Design review of an antibody Fv against an anti-sigma factor antagonist

The target was an anti-sigma factor antagonist from Pseudomonadota: MAFSTIVEMNGREAWITLDGELDAGVAGEFRQAIEQVAQHKPEKLVLFASKLQFMASAGLRVLVFAKQHMGREVSIHVVGASGPVLNTLLMSGFDQSVYLQESYP

The starting Fv, with heavy (HC) and light (LC) chains each numbered sequentially, was: VH: EVQLQQSGPELVKPGASVKISCKASGYTFADYVINWVKQSPEKSLEWIGEMLVGYDFATYNQNFKAKATLTVDQSSSTAYMQLKSLTSEDSAVYYCARSDGPEGFSDTTGMDVWGTGTTVTVSS VL: DIQMTQSPASLSASVGATVTITCRTSENVRNELAWYQQRQGKSPQLLVYAASNLADGVPSRFSGSGSGTQYSLKINSLQSEDVARYYCQHLYSIPYTFGGGTQLEIK

Modelled complex:
Amino acid sequence: MAFSTIVEMNGREAWITLDGELDAGVAGEFRQAIEQVAQHKPEKLVLFASKLQFMASAGLRVLVFAKQHMGREVSIHVVGASGPVLNTLLMSGFDQSVYLQESYP
Amino acid sequence: EVQLQQSGPELVKPGASVKISCKASGYTFADYVINWVKQSPEKSLEWIGEMLVGYDFATYNQNFKAKATLTVDQSSSTAYMQLKSLTSEDSAVYYCARSDGPEGFSDTTGMDVWGTGTTVTVSS
Amino acid sequence: DIQMTQSPASLSASVGATVTITCRTSENVRNELAWYQQRQGKSPQLLVYAASNLADGVPSRFSGSGSGTQYSLKINSLQSEDVARYYCQHLYSIPYTFGGGTQLEIK
Repeated sequence: MAFSTIVEMNGREAWITLDGELDAGVAGEFRQAIEQVAQHKPEKLVLFASKLQFMASAGLRVLVFAKQHMGREVSIHVVGASGPVLNTLLMSGFDQSVYLQESYP
Repeated sequence: EVQLQQSGPELVKPGASVKISCKASGYTFADYVINWVKQSPEKSLEWIGEMLVGYDFATYNQNFKAKATLTVDQSSSTAYMQLKSLTSEDSAVYYCARSDGPEGFSDTTGMDVWGTGTTVTVSS
Repeated sequence: DIQMTQSPASLSASVGATVTITCRTSENVRNELAWYQQRQGKSPQLLVYAASNLADGVPSRFSGSGSGTQYSLKINSLQSEDVARYYCQHLYSIPYTFGGGTQLEIK
């Protein structure tokens, strides 16, 4: 039900921890986190998704925004996605645009 | 006035392909999503997929991934859907429809503007 | 896929009546639900988005309500121009499935 993000810069990496259910009502919070970290021009975006229970289409659209906004030179890593979140990423084909992995590094 | 004008009816043979166009006017094309919807003769509606126009990025209903290809020409404000390997089950009216793009932060507006529809008839 | 069960499949009512069409979803769609009207021979038109928001230009006799897995479209003071087929659709996750539709007639 609730959704939260924790934003952290770790050297040249931007870390965002996602917790809860990412739907249209909270997608703006996720987008703002992306905009915040993009200002630092990181080399990597790391999204910790092990506590992310669901991701609606609005969340996927923010990921598309992130890829476009931060540029092709920034790799995007989604860490610990499982269940419905992982299925959404796989069914949409977005797994070809980001690195899906169980743990980080 | 916001409009989506679709190409005219298609009468085609089984196994052929068709490409349906959807020309947008009256708004900033790149700021919105173009959805494609199939309406069967029995009036059921099926969502085929969406084109996030500004990102040139398409997502699909899994049931249509092998059937449909969505493309866009931003310079002409035109979205396209190609249907391949047509069978009689593909005979339907096909709509394009606009919805709010990924730049929105809140509630999805639904498909607020629909195209004129394109009837595809696959003769046996 | 999220299944959308729309009821009734058809209904007939007098001018001036109040009618309600329901849409049940197999999962919580978090109010990401739209209602469309399709008059004979025409393209669908958006009536309601986000479960309860009336689209621009739609008469106030239409209203949407609901949450979770159950949603309704209500038409007060039914008019003859309301003869149409009505569909619900969720927009929560791909694919964005539609209900089977409800044919409304004036008796």

All structures and binding effects described here were predicted by computation, and none was measured.

The first mutant changed HC S to D at position 99, in CDR-H3. This form was predicted to grip the target about as tightly as the starting design, which remained the current lead. Neither could be placed reliably on the target, so no contacts could be assigned.

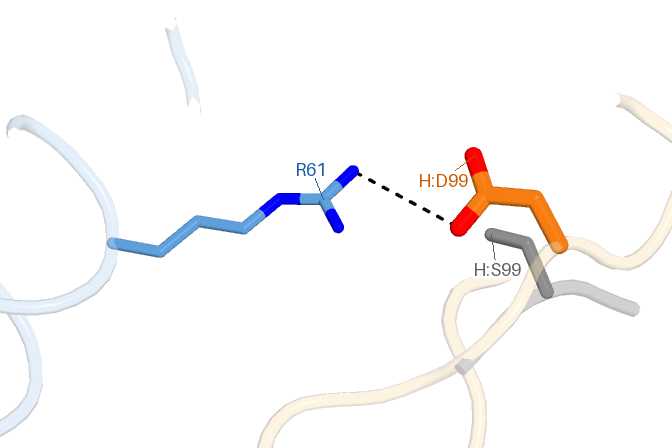
HC S to D at position 99 near target R61, with the old side chain gray, the new one orange and the target blue. These views use one predicted model apiece and draw its polar contacts as dashes; the text follows the consensus of the predictions, so the two can differ.

With HC Y to G at position 55, in CDR-H2, predicted affinity seemed lower than the current lead's. Glycine removed an aromatic side chain, but the binding geometry was too uncertain to say what that ring had touched.

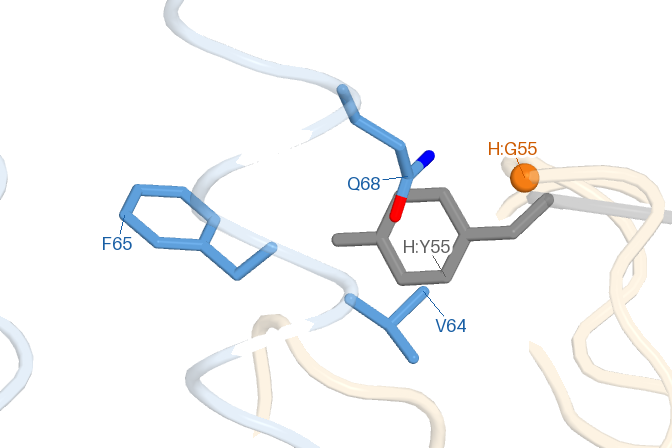
HC Y to G at position 55, with target V64, F65 and Q68.

LC I to V at position 94, in CDR-L3, appeared to impair modelled binding. The side chain was only one carbon smaller, and without a dependable complex the loss went unexplained.

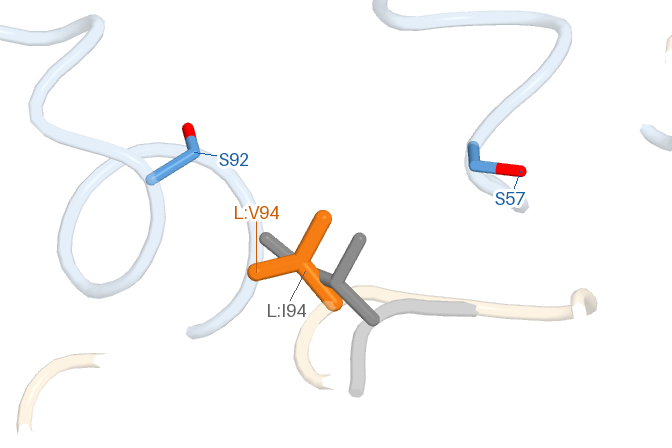
LC I to V at position 94, with target S57 and S92.

Placed in the current lead, LC R to V at position 30, in CDR-L1, seemed unfavorable to predicted binding. Losing the positive charge may have mattered, although the interface was still unresolved.

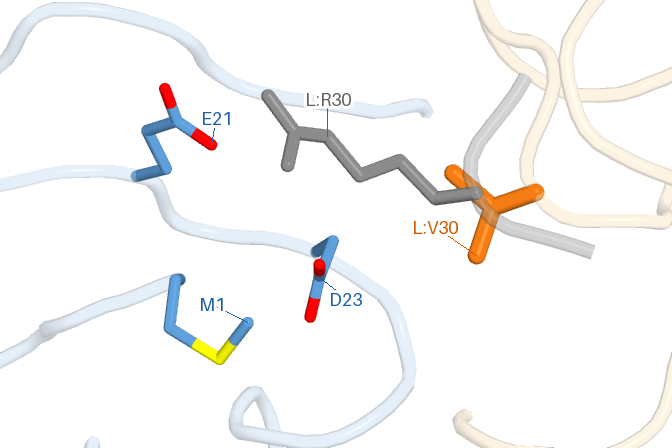
LC R to V at position 30, with target M1, E21 and D23.

The form with LC Y to L at position 92, in CDR-L3, was predicted to grip the target far more tightly and became the current lead. The Fv now had a well-defined position, with LC L92 against target F54 and A56 and its backbone hydrogen-bonded to that of target S57. Leucine plausibly fitted a hydrophobic patch too cramped for the tyrosine ring.

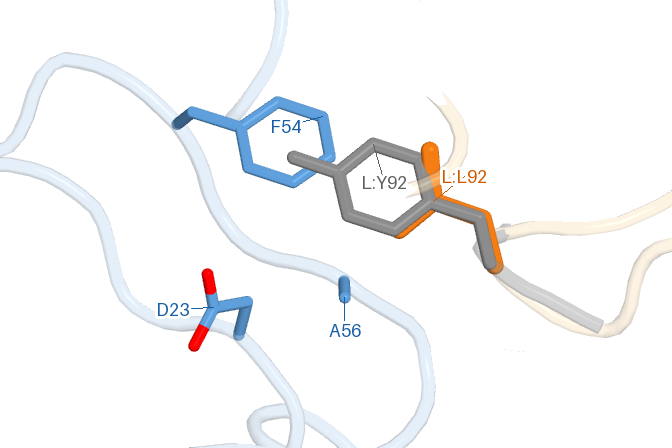
LC Y to L at position 92, with target D23, F54 and A56.

The next mutant combined HC F to Q at position 105, LC R to N at position 30 and LC L to I at position 92. Its computed affinity was lower than the current lead's. In CDR-H3, HC Q105 lost the phenylalanine's contact with target R31. LC R30 had formed salt bridges with target E21 and D23 and leaned on F54, whereas asparagine only hydrogen-bonded to D23. LC I92 kept target F54 and the S57 backbone bond but lost A56. Any of these losses could have contributed.

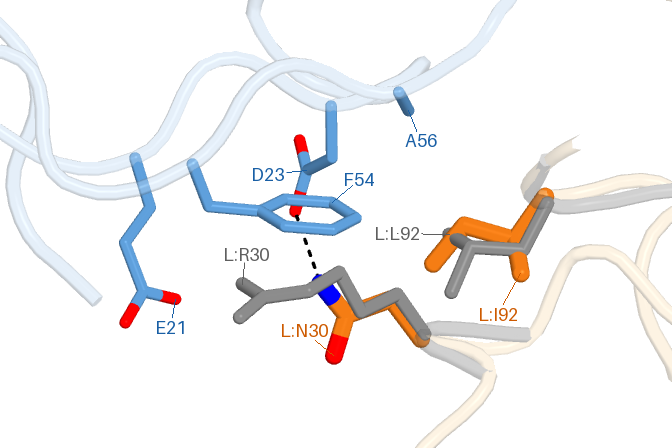
LC R to N at position 30 and L to I at position 92, with target E21, D23, F54 and A56.

LC S to I at position 93, in CDR-L3, appeared to improve predicted binding and was carried forward. Serine had only grazed target S57, while isoleucine rested against target F54, and the LC L92 backbone gained a further hydrogen bond to S57. Fuller hydrophobic cover of the F54 ring probably helped.

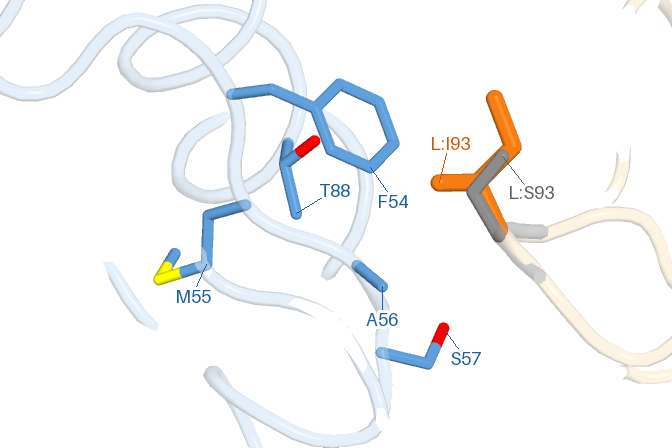
LC S to I at position 93, with target F54, A56 and S57.

In CDR-H3, HC G to L at position 101, P to G at position 102 and D to E at position 107 together seemed favorable to modelled binding, and this mutant became the current lead. HC residue 101 only brushed target R61 before and after, HC G102 gave up the proline's contact with target V64, and HC residue 107 had no lasting partner in either form. Elsewhere, HC F57 exchanged target G93 for V64, HC E103 left target F65, and LC E32 eased away from target A24. These contacts did not explain the gain, and no single mutation could be credited.

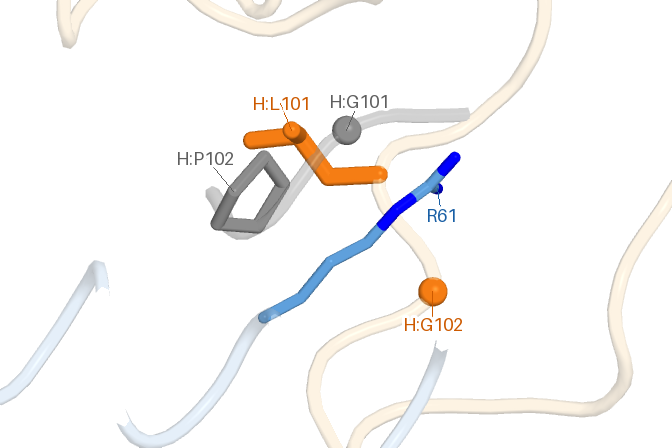
HC P to G at position 102 and G to L at position 101 near target R61, with the old binder overlaid on the new pose.

The form with HC Y to L at position 55, F to V at position 57 and G to L at position 104 was predicted to hold the target far less tightly. HC Y55 had lain against target V64, F65 and Q68, whereas leucine met V64, K67 and F94. Also in CDR-H2, HC F57 had covered target V64 and F94, whereas valine reached only G93. HC L104 found no stable partner. New contacts, including a bond from the HC A30 backbone to target Q68, did not compensate. Loss of the aromatic rings was a likely cause, though not an isolated one.

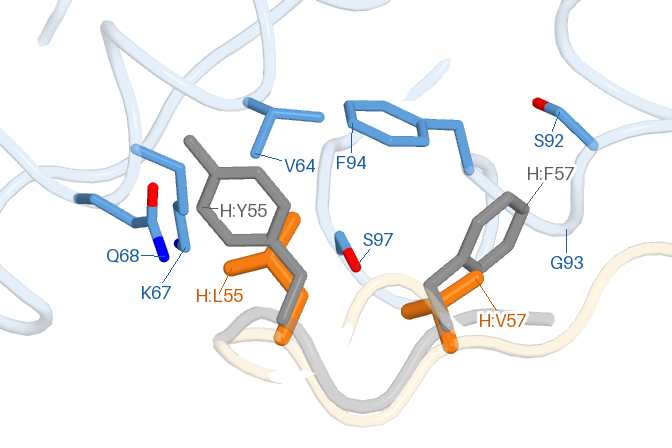
HC Y to L at position 55 and F to V at position 57 near target V64, K67, Q68, G93 and F94, with the old binder overlaid on the new pose.

With LC I to V at position 93, predicted affinity seemed about the same, and the current lead kept isoleucine. Both side chains contacted target F54 and A56 in this background, suggesting that the smaller branched residue covered the patch adequately.

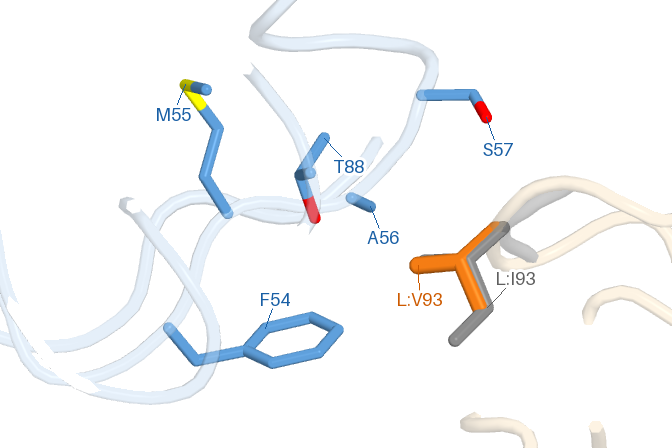
LC I to V at position 93, with target F54, A56 and S57.

LC L to F at position 92 appeared to impair computed binding severely. Phenylalanine kept the contacts with target F54 and A56 and the hydrogen bonds to S57, but neighboring LC I93 lost its hold on F54. That change alone seemed small for so large a drop. Taken with the original tyrosine, the result suggested that an aromatic ring crowded this site.

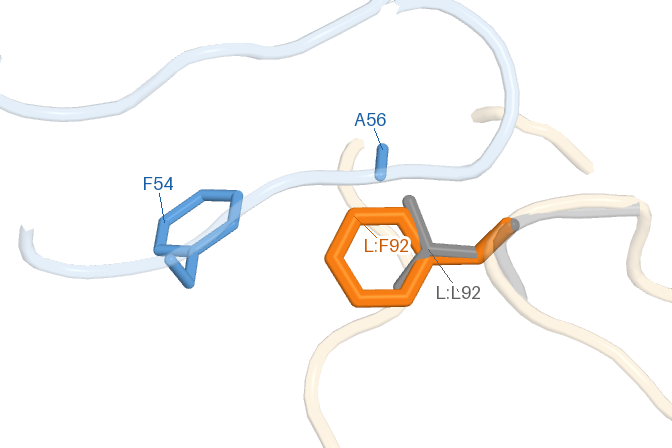
LC L to F at position 92, with target F54 and A56.

Introduced together, LC E to D at position 32, L to K at position 92 and Y to S at position 96 seemed strongly unfavorable to predicted binding. LC residue 32, in CDR-L1, stayed at the margin near target A24. LC K92 lost target A56 and part of the hydrogen bonding to S57, and brought a charge beside F54. In CDR-L3, LC S96 lost the tyrosine's packing and hydrogen bond with target S57. A weaker hold around S57 was a plausible shared cause.

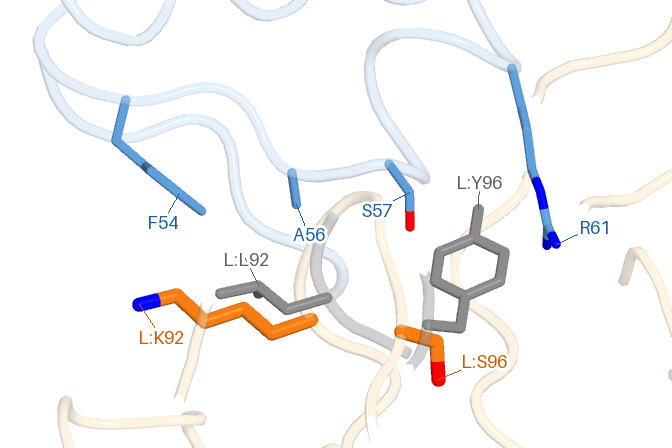
LC L to K at position 92 and Y to S at position 96, with target F54, A56, S57 and R61.

The form with HC F to E at position 105 was expected to grip about as tightly as the current lead and was not adopted. Glutamate left target R31 and only skimmed A24, and the HC E103 backbone also lost its bond to R31. Those contacts apparently contributed little.

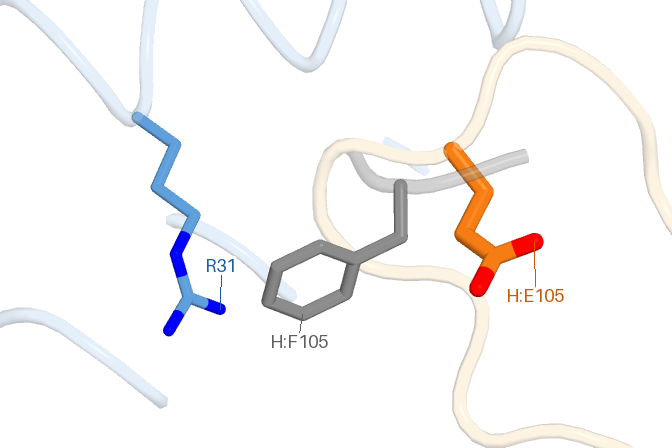
HC F to E at position 105, with target R31.

For HC E to K at position 103, in CDR-H3, modelled affinity seemed essentially unchanged, and the current lead stood. The backbone hydrogen bond to target R31 gave way to a faint contact. Tolerance of a charge reversal suggested that this side chain was peripheral.

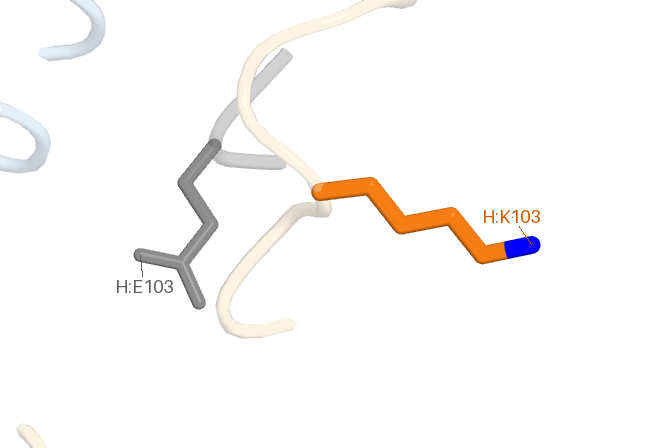
HC E to K at position 103, with the old binder overlaid on the new pose and no target residue near enough to draw.

LC Y to G at position 96 appeared to weaken predicted binding. The packing and hydrogen bond with target S57 disappeared, while HC T59 lost target S92 and LC L92 lost target A56. A new bond from the LC I94 backbone to target S57 did not make up the difference, which supported an anchoring role for the tyrosine.

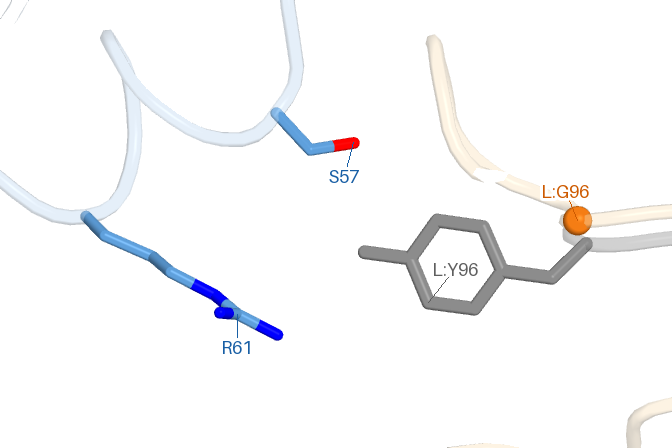
LC Y to G at position 96, with target S57 and R61.

On its own, HC F to L at position 57 seemed unfavorable to computed binding. Leucine made only glancing contact with target V64 and F94, where the ring had sat firmly. HC Y55 also shifted from target F65 to K67, and HC E103 came near the like charge of target E35. The larger, flat side chain was probably needed to span V64 and F94.

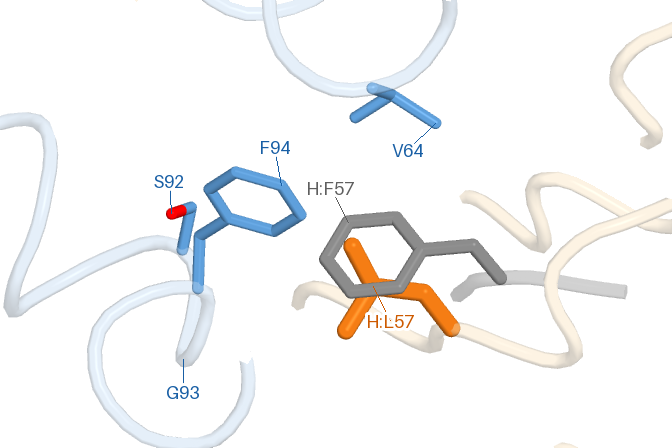
HC F to L at position 57, with target V64, S92, G93 and F94.

The form with HC Y to E at position 55, HC T to L at position 59 and LC R to A at position 30 was predicted to grip far less tightly. HC E55 kept target V64 and Q68 and added a backbone bond to Q68, but lost F65. In CDR-H2, HC L59 met target L60 and V64 instead of S92. LC A30 lost the salt bridges to target E21 and D23 and the contact with F54. The effects could not be separated, but the early single mutations at HC 55 and LC 30 had also been unfavorable.

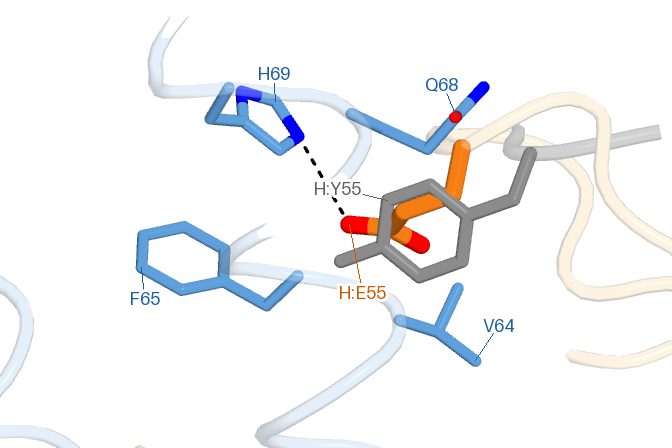
HC Y to E at position 55, with target V64, F65, Q68 and H69.

The best design carried LC L92 and I93 with HC L101, G102 and E107. It had a confidently modelled interface and was predicted to bind far better than the start. Its sequence was: VH: EVQLQQSGPELVKPGASVKISCKASGYTFADYVINWVKQSPEKSLEWIGEMLVGYDFATYNQNFKAKATLTVDQSSSTAYMQLKSLTSEDSAVYYCARSDLGEGFSETTGMDVWGTGTTVTVSS VL: DIQMTQSPASLSASVGATVTITCRTSENVRNELAWYQQRQGKSPQLLVYAASNLADGVPSRFSGSGSGTQYSLKINSLQSEDVARYYCQHLLIIPYTFGGGTQLEIK

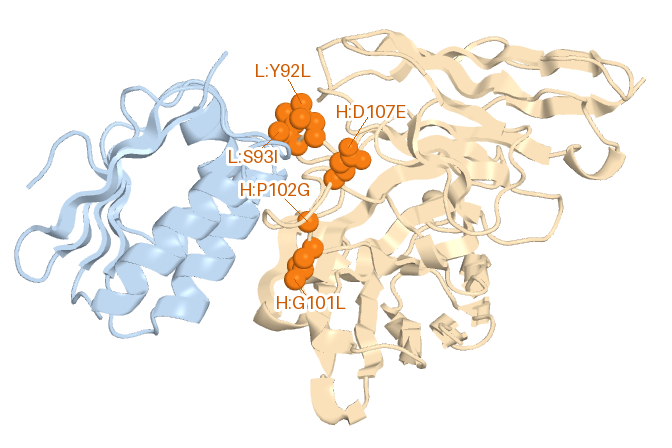
The final complex, with the target pale blue, the binder pale orange and the side chains that differ from the start as orange spheres.

The predictions favored aliphatic side chains over target F54 and A56, with leucine at LC 92 and isoleucine or valine at LC 93. Target S57 was best held by the LC 92 backbone and a tyrosine at LC 96. They also favored arginine at LC 30 against target E21 and D23, isoleucine at LC 94 against target M91 and S92, and aromatic rings at HC 55 and 57 across target V64, F65, Q68 and F94. HC E50 formed a salt bridge with target R61 but was never varied, while HC 103 and 105 tolerated charged replacements. The changes to avoid, on these predictions, were an aromatic ring or possibly a charge at LC 92, removal of the LC R30 charge, and smaller, nonaromatic residues at HC 55, HC 57 or LC 96.